# Reading the interface of a minibinder for a terminase large subunit domain

Our target is a terminase large subunit domain-containing protein from Gammaproteobacteria: QANFLQMEKKFRAFVAGFGSGKTWVGCSSLCNKAWEFPKVPLGYFAPTYPQIRDIFFPTIEEVAFDWGLKTKVYETNKEVDIYYGRQYRTTIICRSMV

Our starting design is an 86-residue minibinder: GILTMNIYLSDGRVLRIRVDLDKLKSPDLKVTITLHDEDDDDDDDDDEDNAGVEVLAIEKLDEDGTVIMVGFLLEGRPMLVVINFN

Backbone model:
Amino acid sequence: QANFLQMEKKFRAFVAGFGSGKTWVGCSSLCNKAWEFPKVPLGYFAPTYPQIRDIFFPTIEEVAFDWGLKTKVYETNKEVDIYYGRQYRTTIICRSMV
Amino acid sequence: GILTMNIYLSDGRVLRIRVDLDKLKSPDLKVTITLHDEDDDDDDDDDEDNAGVEVLAIEKLDEDGTVIMVGFLLEGRPMLVVINFN
């Protein structure tokens, strides 16, 4: 819907205005794809697992909330499930490079 | 050099993603994705088995090209991966 797309563009401009966070831009793009492509598996790679645990998981929860999405973080499985209300959208599989 | 990242599939196969780090800021950025059996007997030969993997798109998400998104098909099924090199 046109209003959703315009809100999406406004949100991206808002994130850029707070800084050039590399994690934020990755999370915004993942949320965009979770909306656009339901049930398409997603992945997120970062150099180390602490960056995923301590930075990515909190960031994806915050960004998803701003997009009207819910997250469920499975720390042991290194996965994040994305929902719209009760509707499952997709899963983000997280891996470190080391 | 080449960064190699592995995703271990539930059937025991390994999806191997290789990125040429020297080309992150280049329009020639290359991402190679290959599918490997766990009992592969040669490191280099495995890199050329692309059966079932087709890279569709590579997108730079930030100005520096240090966060990218790669879209590909795994046995006809789409997947999207964000790689944050920071």

The site centers on a target strand running from Leu42 to Ala46, which pairs with the binder's sixth strand through backbone hydrogen bonds. On one side, the target offers hydrophobic Phe45 and Met97. On the other lies a target helix carrying Lys22, Val25, Ser29 and Lys33.

Every structure and every change in binding here comes from computation, not experiment. Each round edits the working design, meaning the best one so far.

## Round 1: Ile7Met

We begin in the binder's first strand, where Ile7 rests against target Phe45. Methionine here is favored by the calculation, and it enters the working design.

Met7 keeps Phe45 and also reaches target Ile93, while binder Tyr8 gains a backbone hydrogen bond to target Arg95. The longer, unbranched side chain probably covers more of this hydrophobic surface.

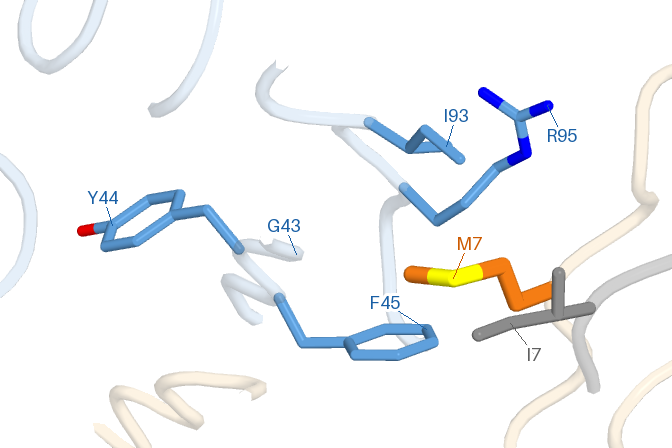
Ile7Met, with the old side chain in gray, the new one in orange, and target Gly43, Tyr44, Phe45, Ile93 and Arg95 in blue. Dashes in these pictures mark polar contacts in a single prediction; the discussion ignores those that don't recur across predictions.

## Round 2: Met69Val

Met69, in the binder's fifth strand, lies against Ser29 and Lys33 of the target helix. With valine in its place the design ranks far worse, so methionine stays.

Val69 only grazes Ser29 and no longer meets Lys33. A short, branched side chain apparently cannot span the gap between sheet and helix.

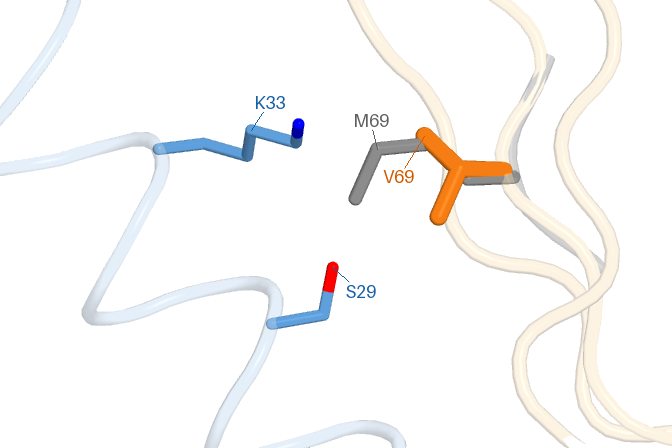
Met69Val beside target Ser29 and Lys33.

## Round 3: Thr4Pro

Back in the first strand, binder Thr4 makes only glancing contact with target Met97. Proline leaves the ranking about where it was, and we keep threonine.

Pro4 is just as marginal to the interface. Proline often disrupts strands, but this position near the chain's beginning may be forgiving.

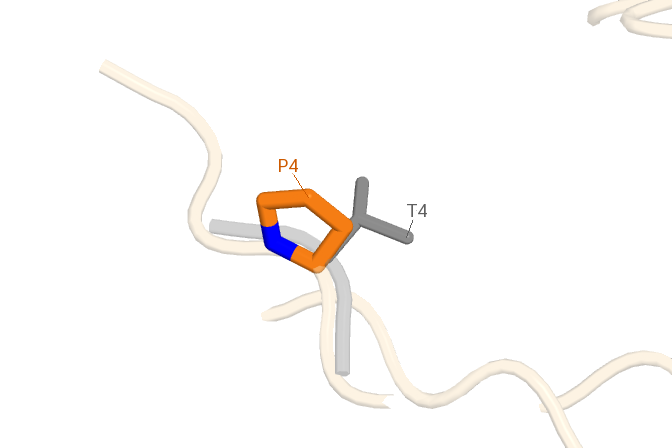
Thr4Pro, with no target residue near enough to draw.

## Round 4: Asp62Glu/Asn86Asp

Both of these binder loop residues touch target Lys22. Asp62 forms a salt bridge with it, and Asn86 also has a backbone hydrogen bond to target Gln51. Together the edits are computed to be unfavorable, and neither is kept.

Glu62 still touches Lys22 but loses the salt bridge. Asp86 gains one and retains the Gln51 bond, and binder Thr66 now hydrogen-bonds to the lysine. The original arrangement may have better geometry, though we cannot assign the loss to either edit.

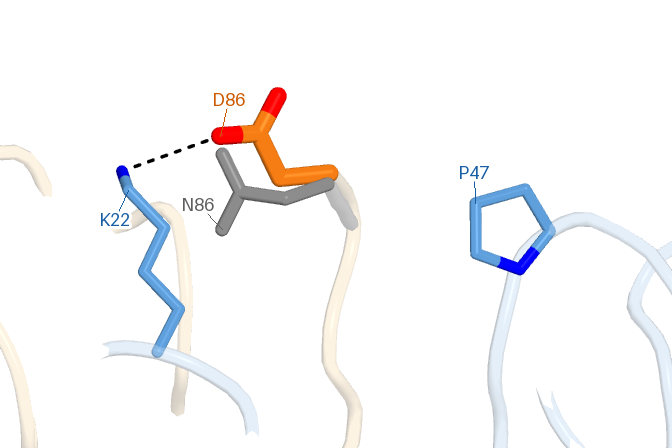
Asn86Asp with target Lys22 and Pro47.

## Round 5: Leu3Gln

Leu3, in the binder's first strand, leans on target Met97. Polar glutamine is predicted to be tolerated, without a gain, so the working design is unchanged.

Gln3 still meets Met97, suggesting that this contact does not require a fully hydrophobic residue. Elsewhere, binder Tyr8 loses its bond to target Arg95 and binder Val81 its contact with target Phe45, at no evident cost.

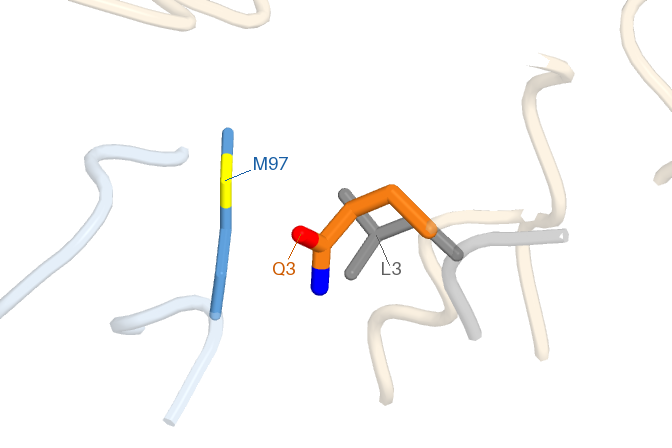
Leu3Gln next to target Met97.

## Round 6: Asn6Asp/Asn84Val

Binder Asn6, in the first strand, just brushes target Phe45 and Arg95. Binder Asn84, in the sixth, sits against target Tyr44, hydrogen-bonds to it, and pairs with the backbone of Phe45. The combination is predicted to be severely damaging, and we discard it.

The calculation cannot place this binder reliably, so there are no new contacts to read. Valine's lack of a polar side chain could matter, as could the added charge at position 6. This round alone cannot separate them.

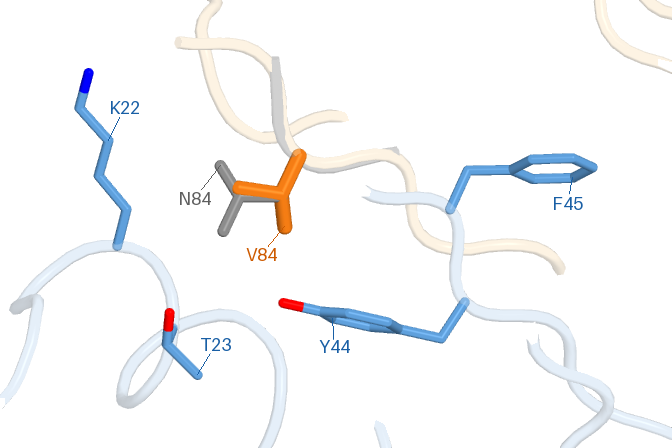
Asn84Val among target Lys22, Thr23, Tyr44 and Phe45.

## Round 7: Asn6Asp

Now we take the edit at binder Asn6 by itself, on the fringe of target Phe45 and Arg95. It ranks about level with the working design and is not adopted.

Asp6 skims the same residues. By inference, the previous round's damage comes mainly from Asn84Val, perhaps because valine cannot supply a side-chain hydrogen bond to target Tyr44.

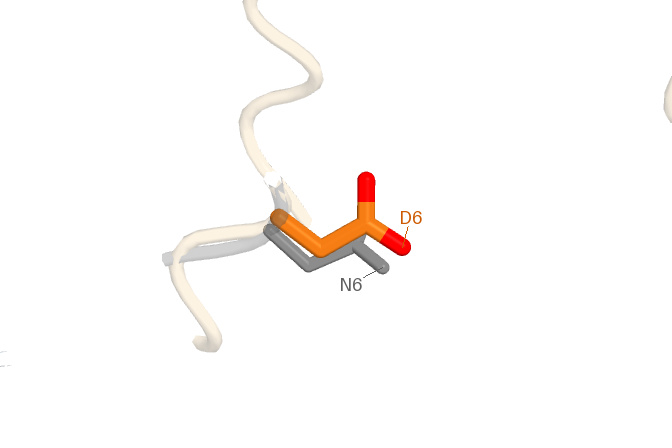
Asn6Asp, with no target residue within drawing range.

## Round 8: Leu3Gln/Tyr8Glu

Glutamine again replaces binder Leu3 beside target Met97. In the same strand, glutamate replaces Tyr8, which has a backbone hydrogen bond to target Arg95. The pair is predicted to stabilize the complex, and both edits join the working design.

Gln3 keeps its Met97 contact, while Glu8 exchanges the backbone bond for a salt bridge with Arg95. Since Leu3Gln alone was neutral, the gain likely comes from placing a negative charge beside that arginine.

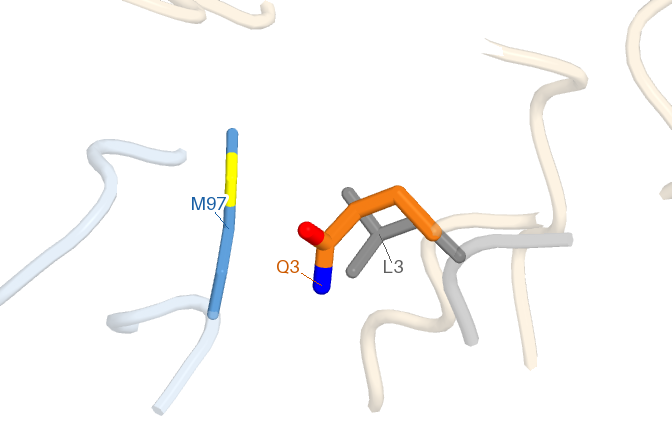
The Leu3Gln edit of this pair, with target Met97.

## Round 9: Leu80Ile

In the binder's sixth strand, Leu80 touches target Lys33 and Leu42 and shares backbone hydrogen bonds with Pro41 and Gly43. Isoleucine is computed to be neutral, so leucine remains.

Ile80 preserves all this and adds target Phe37 and Val40, while binder Met69 loses target Ser29. These changes may offset each other, or may simply matter little.

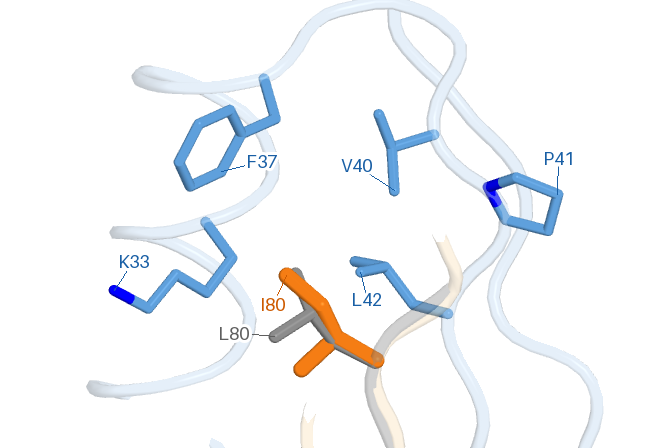
Leu80Ile amid target Lys33, Phe37, Val40, Pro41 and Leu42.

## Round 10: Leu80Met

The same binder leucine, against target Lys33 and Leu42, now becomes flexible methionine. The calculation shows no clear preference, and we keep Leu80.

Met80 also reaches target Phe37 and Val40 with the backbone pairing intact. A hydrophobic side chain of about this size seems sufficient, and touching more residues need not improve the ranking.

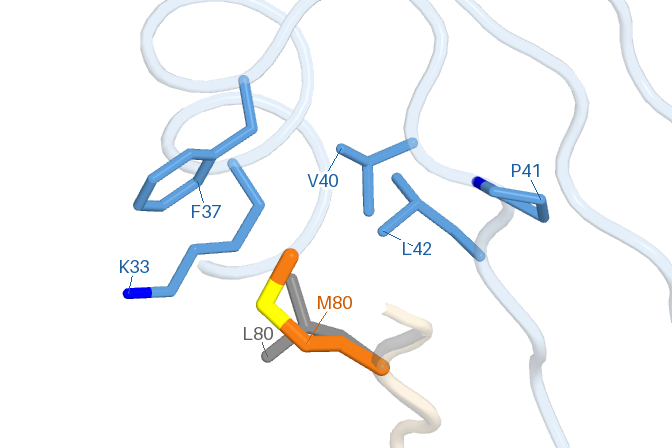
Leu80Met with target Lys33, Phe37, Val40, Pro41 and Leu42.

## Round 11: Leu61Glu

Leu61 extends from a binder loop onto target Val25 and Ser29. Glutamate is predicted to be tolerated but brings no advantage, and it is set aside.

Glu61 hydrogen-bonds to Ser29, but both it and binder Val67 lose contact with Val25. Plausibly, the new polar interaction compensates for lost hydrophobic packing.

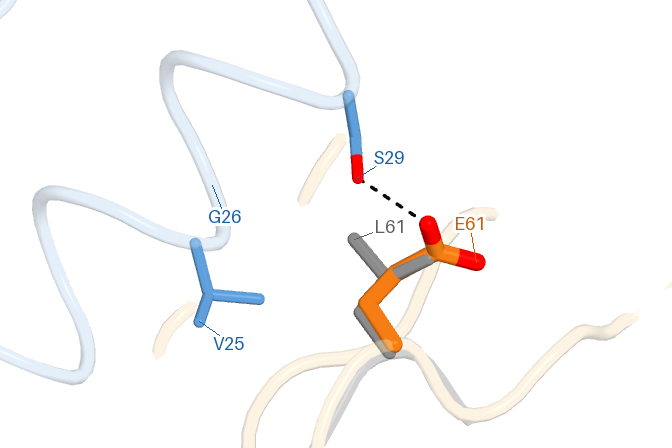
Leu61Glu near target Val25, Gly26 and Ser29.

## Round 12: Phe85Val

Near the binder's C-terminus, loop residue Phe85 rests on target Met97. The much smaller valine ranks about the same and is not carried forward.

Val85 makes only faint contact with target Pro47 and Met97. The aromatic ring therefore seems to contribute little to predicted binding.

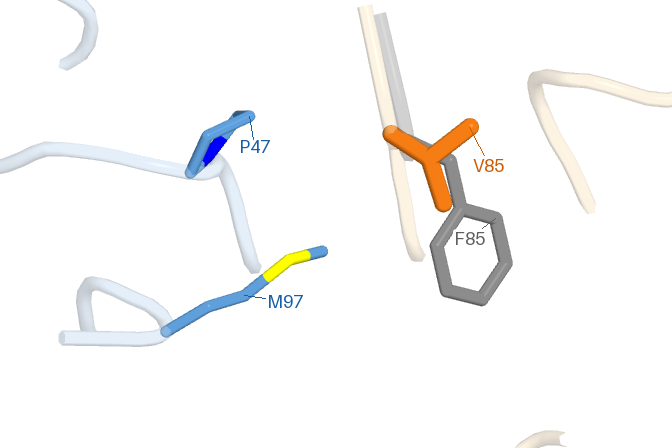
Phe85Val alongside target Pro47 and Met97.

## Round 13: Val81Ile

Val81, in the binder's sixth strand, covers target Gly43 and Phe45. The slightly larger isoleucine is neither favored nor disfavored by the calculation, so valine stays.

Ile81 has the same partners. Its extra carbon apparently finds no useful new surface.

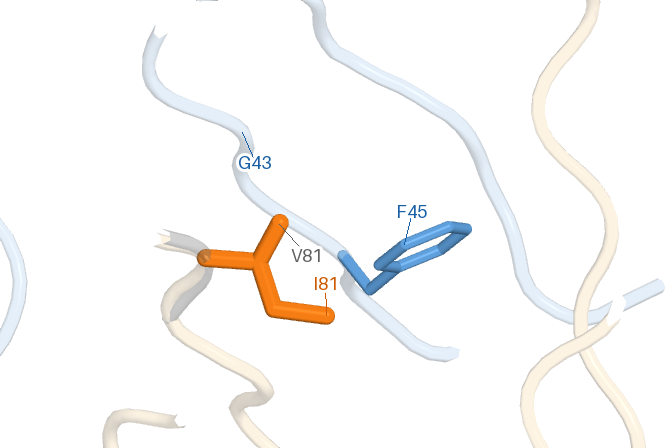
Val81Ile with target Gly43 and Phe45.

## Round 14: Thr66Asp

Binder Thr66 sits in a loop, just within reach of target Lys22. Aspartate is computed to make little difference, and we retain threonine.

Asp66 forms a salt bridge with Lys22, while binder Asp62 ceases to pack against it. That lysine already pairs with binder Asp62 and Asp64, so another acid may have little to add.

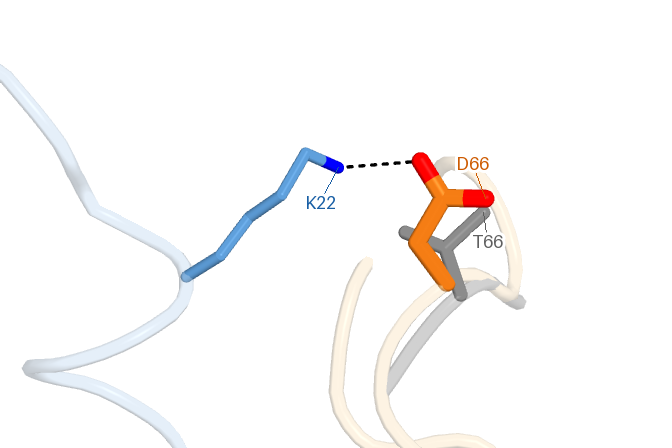
Thr66Asp beside target Lys22.

## Round 15: Ala57Ser/Leu80Ile

Ala57, in the binder's fourth strand, has no consistent target partner, whereas binder Leu80 lies against target Lys33 and Leu42. The combination ranks alongside the working design, and neither edit is kept.

Ser57 stays out of the interface. Ile80 again adds target Phe37 and Val40 as binder Met69 loses target Ser29. This repeats round 9, suggesting that the serine has little effect.

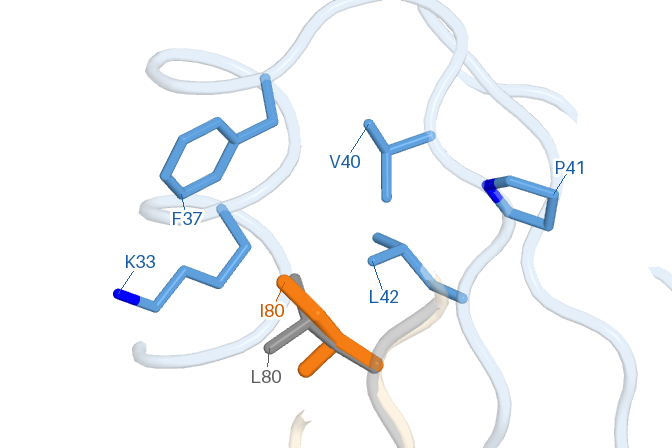
The Leu80Ile edit of this pair, with target Lys33, Phe37, Val40, Pro41 and Leu42.

## Round 16: Gln3Lys

We return to binder position 3, where glutamine now touches target Met97. Positively charged lysine is predicted to be tolerated without benefit, and glutamine remains.

Lys3 meets Met97 too. Leucine, glutamine and lysine all have a nonpolar stretch near the backbone, which may be all this contact needs.

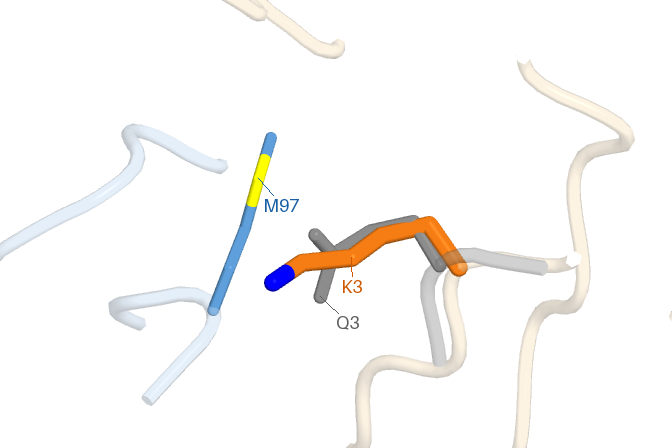
Gln3Lys next to target Met97.

## Round 17: Ile17Val

From the binder's second strand, Ile17 reaches target Phe45. Trimming it to valine leaves the ranking essentially unchanged, so we keep isoleucine.

Val17 still contacts the ring, which probably explains why the missing carbon costs so little.

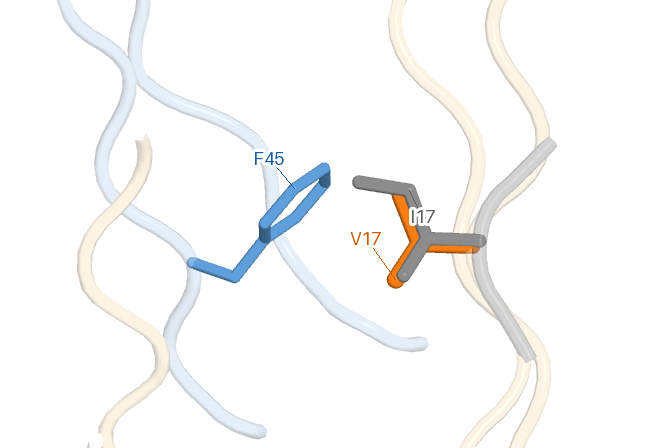
Ile17Val beside target Phe45.

## The final design

The best design comes from round 8, carries Leu3Gln/Ile7Met/Tyr8Glu, and ranks far better than the start, with a confidently predicted interface.

Its sequence is: GIQTMNMELSDGRVLRIRVDLDKLKSPDLKVTITLHDEDDDDDDDDDEDNAGVEVLAIEKLDEDGTVIMVGFLLEGRPMLVVINFN

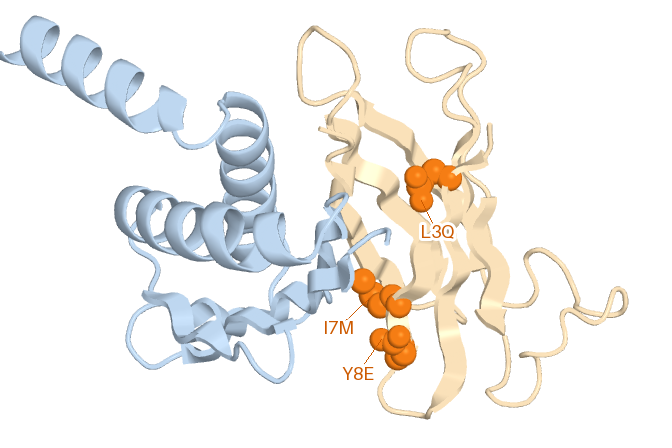
The whole final complex, with the target in pale blue, the binder in pale orange, and side chains that differ from the start as orange spheres.

## What this target wants from a binder

The predictions favor a strand that extends the target's sheet, with binder Leu80, Val82 and Asn84 bonding to the backbone of target Pro41, Gly43 and Phe45. Position 80 accepts leucine, isoleucine or methionine. Position 84 appears to prefer asparagine, which can hydrogen-bond to target Tyr44.

Around target Phe45, they favor hydrophobic cover from binder positions 5, 7, 17, 81 and 83, especially a methionine at 7 that reaches target Ile93. Reach also seems important at binder Met69, opposite target Lys33. Acidic side chains suit the site's basic residues, with binder Glu8 facing target Arg95, and binder Asp62 and Asp64 facing target Lys22. Binder positions 3, 4, 6, 61 and 85 tolerate the substitutions tried.

The calculations argue against shortening binder Met69 to valine, against the Asp62Glu/Asn86Asp combination and, by inference, against valine at 84. They give no clear reward for more acid at position 66 or more bulk at 81, where the target already has partners.